# Side-chain swaps in a nanobody against a cyclin-T1-like protein

A largely helical site on the cyclin-T1-like protein of Microplitis mediator mixes aromatic and aliphatic side chains with charged ones. A binder has to cover the greasy patches without burying the charges unpartnered. Here the binder is a nanobody (VHH). Every structure, gain, loss and neutral result below is computed rather than measured.

Target sequence: MAQKWYFNKEELKNSPSSKDGISAEKELDHKQQAAYLITDLGKRLKLSEVCVYTAIVYMHRFFIHHSLAKIHRYEIATAAIFLAAKVEEEPQKSQAVISALHVCLNKYEVHQLDTTFAENQEKVKALTSNEQLLLATLGF

Starting nanobody: QVQLQESGGGLVQPGGSLRLSCAASGDTFSIFFMGWYRQSPGKQRELVATIGPGGITLHVYSVKGRFTISRENAKNAWYLQMNSLKPEDTGVYYCHAELASGGQSWGQGTQVTVSS

Computed backbone of the complex, before any changes:
């Protein structure tokens, strides 16, 4: 069951990201960037619109509880689409998700990924670790 | 802080159409999800449709194909086009915004009544 959130009108002022000095405008911008990556990954993996939407919700709710300054938005975006695909019964192999990520990041010119065997295995481990953190945060 | 104002509710015959509007004011830069909920007498408030970043939408099955959520970012507004209305669509419709931080804002509600 998805974790319930309890907010009063003042919770915006006390988010984990705001406590780390990230403005509300920057928080929105970073979440939008993560959502665009999720959408692009979903297209490349031929995932349904429901799956993409679910992943965006997972990423959004993760960053209600974690600071954007402490874990990179693209790492959570990738874990979110990986998890959402399983939940929506459209599972993807971790290697396929990482390959899709590599293509998306080259398109954005954010980083040039080195895809040696050892580095690919580290990306799989990181994906799995971030998925476990996402599961724990969302209360699965 | 975001304030929401609905308009466009009313009385309509079965098979008719209505267009609900929601206008947001205040710190609208924070809005991440925009949506519509409804509450029928004696029932809990339920999601009808939502629109998120990049224009990704979700409509519940009972309204899919009949209702369409849309938004106009330049006006800080979003809409619910309701076609082929049925008596079971009767209720109070609330616009809803969820902020990037997780905070929520609700409108006051607008009555939609579908009866012959």
């Amino acid at each position: 069951m998805a974790q319930k959130w309890y907010f009063n009108k003042e919770e915006l002022k006390n988010s984990p990201s705001s406590k780390d000095g990230i403005s509300a405008e920057k928080e929105l911008d970073h979440k939008q960037q993560a959502a665009y990556l999720i959408t692009d990954l979903g297209k490349r993996l031929k995932l349904s619109e429901v799956c993409v939407y679910t992943a965006i919700v997972y990423m959004h709710r993760f960053f209600i509880h974690h600071s954007l300054a402490k874990i990179h938005r693209y790492e959570i975006a990738t874990a979110a689409i990986f998890l959402a695909a399983k939940v929506e019964e459209e599972p993807q192999k971790s290697q396929a998700v990482i390959s899709a990520l590599h293509v998306c990041l080259n398109k954005y010119e954010v980083h040039q990924l080195d895809t040696t065997f050892a580095e690919n295995q580290e990306k799989v481990k990181a994906l799995t670790s971030n998925e476990q953190l996402l599961l724990a945060t969302l209360g699965f | 802080q975001v304030q929401l104002q609905e308009s466009g509710g009313g009385l309509v015959q079965p098979g008719g159409s209505l267009r609900l509007s929601c206008a947001a004011s205040g710190d609208t830069f924070s809005i991440f999800f925009m949506g519509w909920y409804r509450q029928s007498p004696g029932k809990q408030r339920e999601l009808v449709a939502t629109i998120g970043p990049g224009g990704i939408t979700l409509h519940v099955y009972s309204v899919k194909g009949r209702f369409t959520i849309s938004r106009e970012n330049a006006k800080n507004a979003w809409y619910l086009q309701m076609n082929s209305l049925k008596p079971e669509d009767t209720g109070v419709y609330y616009c809803h915004a969820e902020l990037a931080s997780g905070g929520q804002s609700w409108g006051q509600g607008t009555q939609v009544t579908v009866s012959s």

Numbering runs sequentially along each chain and follows no antibody scheme. All swaps are in the binder, and each mutant is built from, and compared with, the best design so far.

1. The first mutant changes threonine 50 to tyrosine and proline 53 to asparagine in CDR2. Thr50 packs against and hydrogen-bonds to target Tyr53, while Pro53 rests on target Ala35 and Ile56. The pair is expected to hurt badly, and no reliable binding arrangement emerges. Crowding by the new ring or loss of proline's nonpolar contact could be responsible.

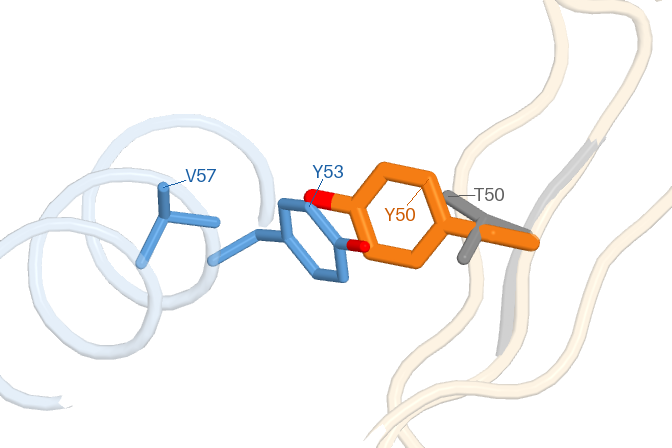
Threonine 50 to tyrosine, overlaid on the earlier pose near target Tyr53 and Val57, with the old side chain gray, the new orange and target residues blue. These views use one predicted model apiece and draw its polar contacts as dashes; the discussion ignores those that don't recur across predictions.

2. In CDR1, the swaps are serine 30 to methionine and phenylalanine 32 to leucine. Ser30 grazes target Ala24 and Leu28, whereas Phe32 lies among target Leu28, Lys31, Gln32, Ile56 and His60. Binding is predicted to diminish sharply. The mutant cannot be placed confidently, perhaps because leucine cannot fill the ring's space.

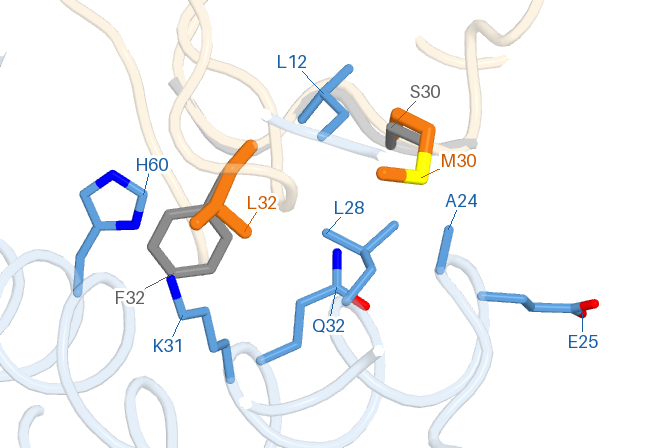
Serine 30 to methionine and phenylalanine 32 to leucine, overlaid near target Leu28, Lys31 and His60.

3. This mutant takes glycine 54 to isoleucine and leucine 99 to isoleucine. Gly54 brushes target Tyr36, and Leu99 in CDR3 contacts target Leu12. The combination is predicted to be very damaging. Its placement is uncertain, but side chains that branch beside the backbone might distort either loop.

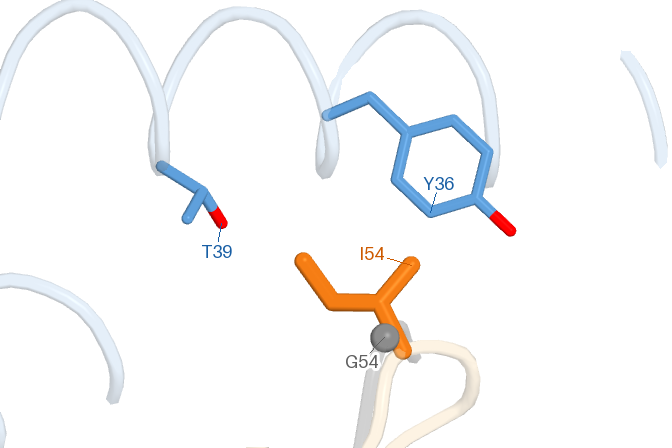
Glycine 54 to isoleucine, overlaid near target Tyr36 and Thr39.

4. Phenylalanine 32 to tyrosine accompanies proline 53 to isoleucine, altering two residues that both touch target Ile56. These swaps are expected to hurt greatly, leaving no dependable model of the complex. A buried hydroxyl or a loop freed from proline's constraint might explain this.

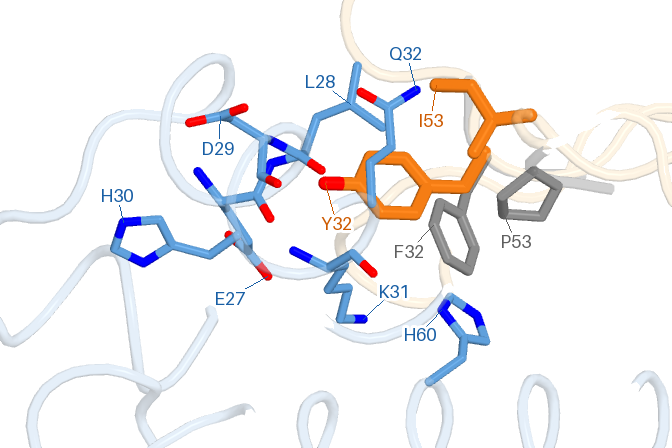
Phenylalanine 32 to tyrosine and proline 53 to isoleucine, overlaid near target Leu28, Lys31 and Gln32.

5. Next come isoleucine 31 to valine and leucine 58 to glutamate. Ile31 just reaches target Leu28, and Leu58 leans on target Tyr53. The mutant is predicted to diminish binding steeply, and its contacts are unresolved. Placing a charge against an aromatic ring is a plausible cost.

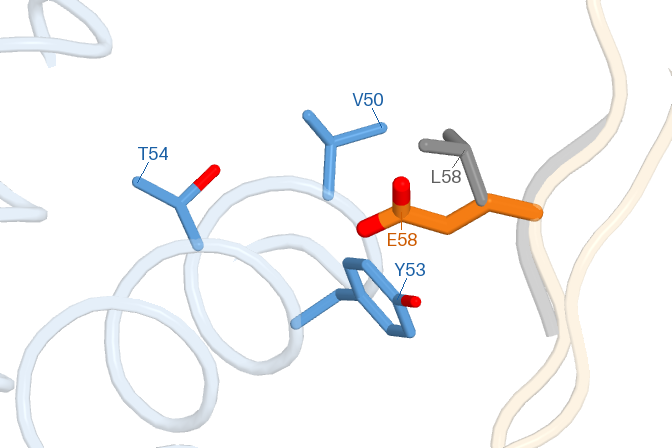
Leucine 58 to glutamate, overlaid near target Val50 and Tyr53.

6. Phenylalanine 32 to leucine is paired with glycine 52 to leucine. Phe32 spans the target from Leu28 to His60, while Gly52 skims target Tyr53. The result is predicted to be severely damaging, with no settled pose. It may leave a gap under one loop and crowd the other.

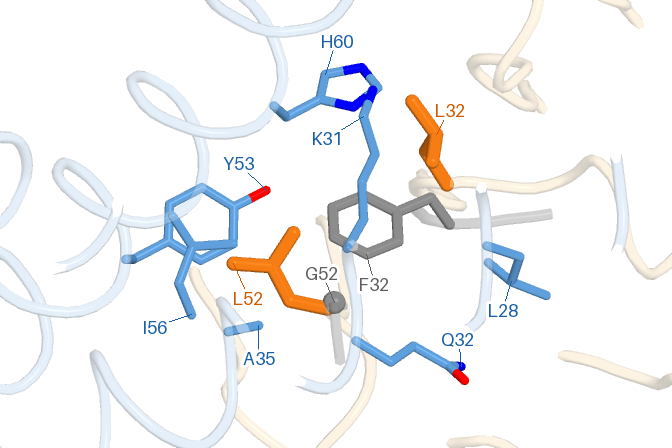
Phenylalanine 32 to leucine and glycine 52 to leucine, overlaid near target Lys31, Tyr53 and Ile56.

7. Within CDR3, leucine 99 to isoleucine joins glycine 103 to aspartate. Leu99 sits against target Leu12, which Gly103 touches only lightly. The pair is expected to hurt substantially. No trustworthy contacts explain why, although replacing glycine could restrict the loop's shape.

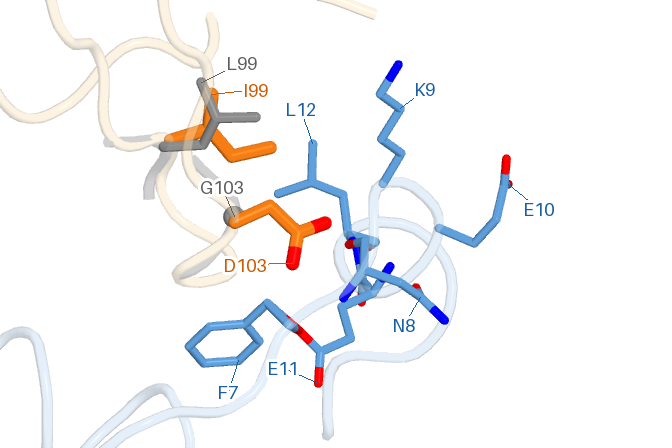
Leucine 99 to isoleucine and glycine 103 to aspartate, overlaid near target Glu11 and Leu12.

8. Here phenylalanine 32 to leucine comes with leucine 99 to glutamate. The original residues cover the target's Leu28 region and Leu12, respectively. Predicted binding diminishes greatly, and the nanobody finds no clear position. Both swaps remove nonpolar surface that probably shields those target leucines.

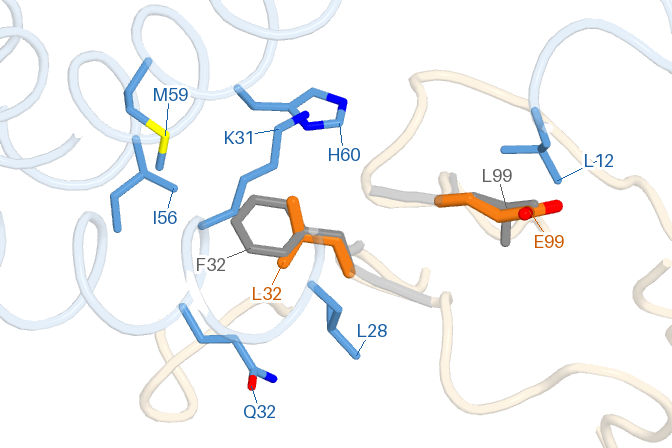
Phenylalanine 32 to leucine and leucine 99 to glutamate, overlaid near target Leu12, Leu28 and His60.

9. The swaps are glutamate 98 to tyrosine and alanine 100 to aspartate. Glu98 hydrogen-bonds to target His60. Ala100 contacts target Glu27 and Leu28, and its backbone hydrogen-bonds to target Lys31. This mutant is predicted to be highly damaging. Its geometry is uncertain, but Asp100 might be repelled by target Glu27.

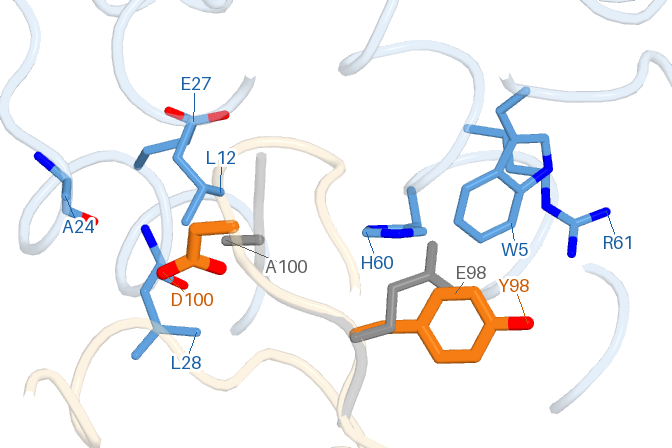
Glutamate 98 to tyrosine and alanine 100 to aspartate, overlaid near target Glu27, Leu28 and His60.

10. Phenylalanine 32 to isoleucine is combined with isoleucine 56 to leucine. Phe32 lies against target Lys31 and its neighbors, and binder Ile56 meets target Tyr53. The swaps are expected to hurt considerably and yield no convincing pose. Both remain hydrophobic, suggesting that shape matters as well as greasiness.

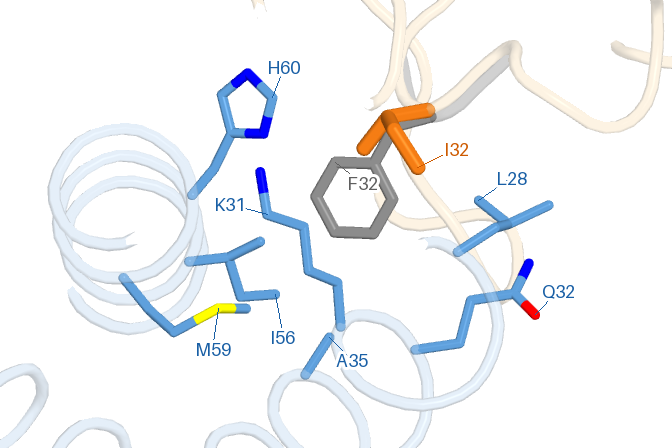
Phenylalanine 32 to isoleucine, overlaid near target Lys31, Gln32 and His60.

11. Glycine 52 to arginine and isoleucine 56 to glutamine alter a light and a firmer contact with target Tyr53. Together they are predicted to diminish binding drastically. No reliable complex results, possibly because long polar side chains suit this mostly nonpolar patch poorly.

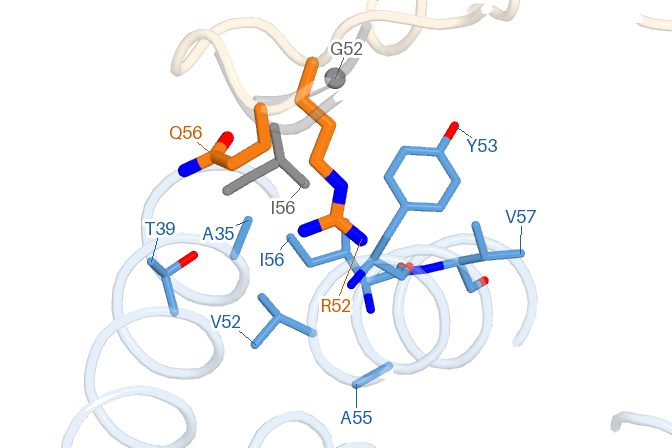
Glycine 52 to arginine and isoleucine 56 to glutamine, overlaid near target Ala35, Val52 and Tyr53.

12. This mutant carries phenylalanine 32 to leucine and glycine 52 to isoleucine, replacing the ring beside target Gln32 and the glycine at the edge of target Tyr53. It is predicted to be strongly damaging. The new contacts are unclear, and lost aromatic packing cannot be separated from added bulk as a cause.

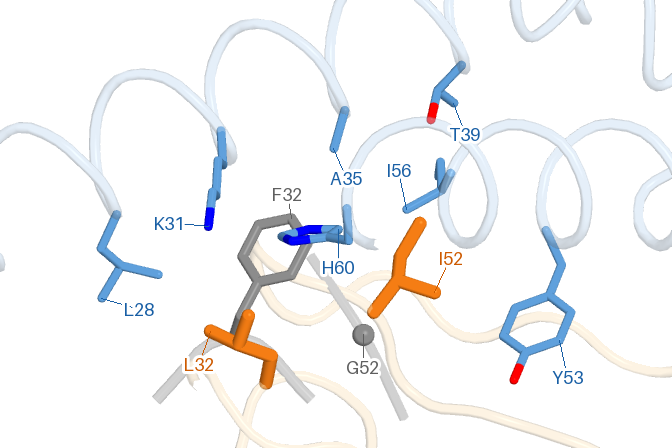
Phenylalanine 32 to leucine and glycine 52 to isoleucine, near target Lys31, Tyr53 and Ile56.

13. Glycine 52 to asparagine appears with leucine 58 to tyrosine. Both original residues adjoin target Tyr53, Gly52 only marginally. The pair is expected to hurt severely, with no well-defined placement. Two larger side chains may overcrowd that target ring.

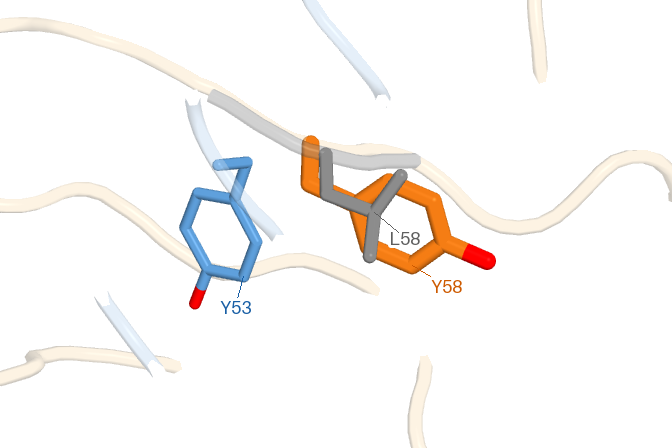
Leucine 58 to tyrosine, overlaid near target Tyr53.

14. Glutamate 98 to leucine is joined by glutamine 104 to serine. Glu98 hydrogen-bonds to target His60, while Gln104 has no lasting target contact. The mutant is predicted to diminish binding sharply and cannot be positioned reliably. It may give up a polar interaction without gaining a replacement.

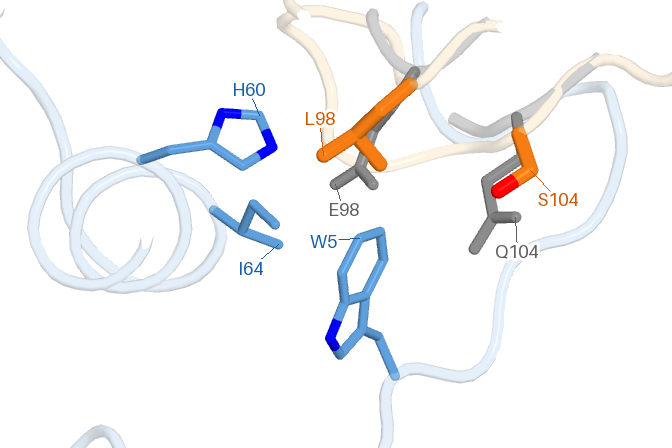
Glutamate 98 to leucine and glutamine 104 to serine, overlaid near target Trp5, His60 and Ile64.

15. Isoleucine 31 to leucine and glycine 52 to alanine modify glancing contacts with target Leu28 and Tyr53, respectively. They are predicted to be tolerated, with little net change, so the starting nanobody remains the best design so far. In a different pose, Leu31 meets target Leu12 and Ala52 rests on target Tyr53. A methyl group apparently fits at position 52, at least in this arrangement.

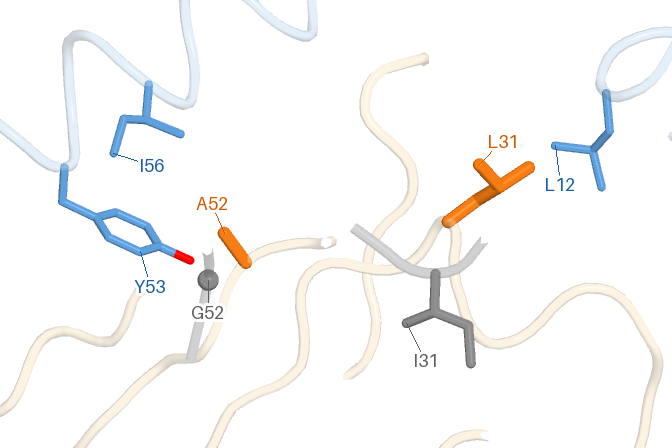
Isoleucine 31 to leucine and glycine 52 to alanine, near target Leu12, Tyr53 and Ile56.

16. Glutamate 98 to leucine is now paired with glutamine 104 to glutamate, replacing the partner of target His60 and a residue without steady contacts. The mutant is predicted to boost binding greatly and becomes the best design so far, carrying both swaps forward. Leu98 packs against target Tyr53 and His60, and Glu104 forms a salt bridge with target Arg61. As the pose shifts, binder Phe32, Phe33 and Leu47 gain target Met59, Ala35 and Tyr53, respectively. Both phenylalanines leave target His60, and Phe33 also leaves target Val57. Mutant 14 differs only in having serine at position 104, so glutamate makes the difference between them, probably through the salt bridge. Whether Leu98 itself helps is unresolved.

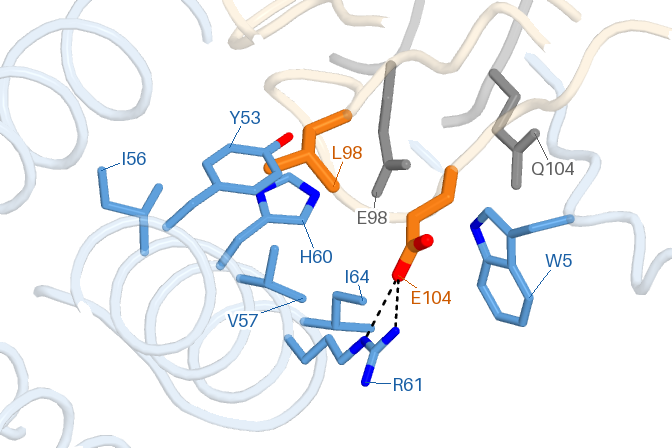
Glutamate 98 to leucine and glutamine 104 to glutamate, near target Tyr53, His60 and Arg61.

17. On this background come threonine 50 to lysine and alanine 100 to tryptophan. Thr50 touches target Tyr53, while Ala100 contacts target Leu28 and keeps its backbone hydrogen bond to target Lys31. The swaps are predicted to be very damaging and are dropped. No credible pose remains, perhaps because lysine buries a charge or tryptophan lacks room.

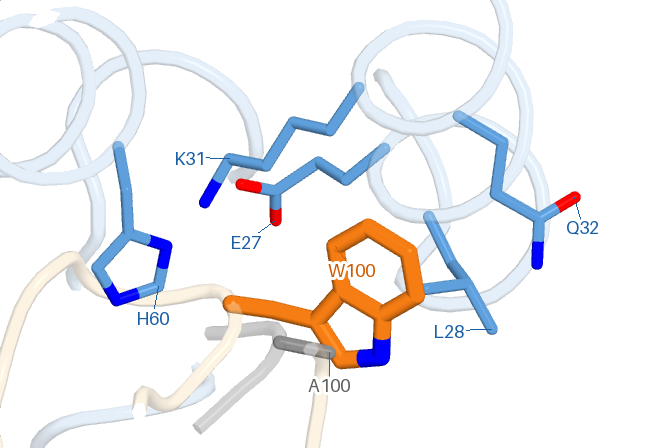
Alanine 100 to tryptophan, overlaid near target Glu27, Leu28 and Lys31.

18. Aspartate 27 to glycine accompanies serine 101 to phenylalanine. Asp27 grazes target Lys9, and Ser101 brushes target Leu12 and Lys31. The pair is predicted to be advantageous, and both swaps are kept. Gly27 makes no steady contact, but Phe101 nestles among target Phe7, Leu12, Ala24, Glu27 and Leu28. The pose shifts, bringing binder Thr28, Ser30 and Leu58 against target Tyr6, Trp5 and Val52, respectively, while binder Gly103 loses a backbone hydrogen bond to target His60. Filling a largely nonpolar patch probably contributes, although a more flexible CDR1 could too.

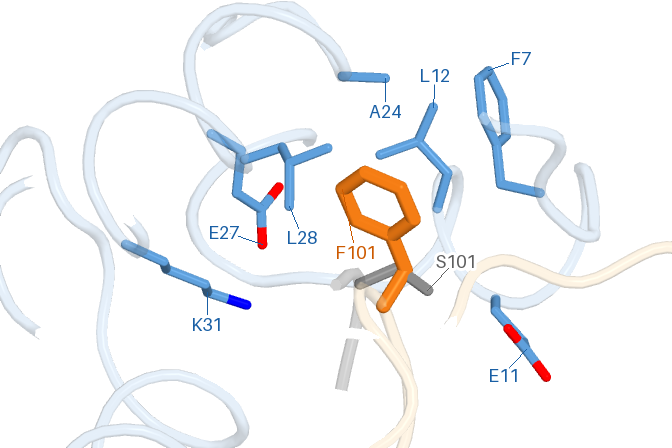
Serine 101 to phenylalanine, near target Phe7, Leu12, Ala24 and Leu28.

The best design overall is mutant 18, carrying Gly27, Leu98, Phe101 and Glu104. It is predicted to be far better than the start, with moderate confidence in its modelled interface.

Final sequence: QVQLQESGGGLVQPGGSLRLSCAASGGTFSIFFMGWYRQSPGKQRELVATIGPGGITLHVYSVKGRFTISRENAKNAWYLQMNSLKPEDTGVYYCHALLAFGGESWGQGTQVTVSS

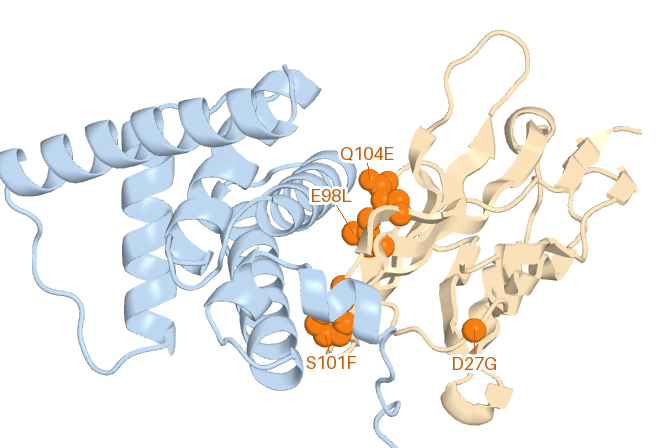
The whole final complex, with the target pale blue, the binder pale orange and side chains that differ from the start as orange spheres.

For this target, the predictions favor broad nonpolar packing supported by well-placed polar partners. Target Tyr53 is surrounded by binder Phe33, Tyr37, Leu47, Thr50, Leu58 and Leu98. Phenylalanine suits binder position 32, against target Lys31, Gln32 and Met59, and position 101, against the patch around target Leu12 and Leu28. An acidic residue at binder position 104 complements target Arg61, much as binder Lys64 pairs with target Glu49. The CDR3 backbone adds hydrogen bonds to target Lys31 and His60.

The predictions also favor keeping binder positions 52 and 100 small. They argue against replacing binder Phe32, Pro53, Ile56 or Leu99, and against charged or aromatic residues at positions 50 and 58. Because the swaps came in pairs, these cautions apply more firmly to the combinations tried than to any single position.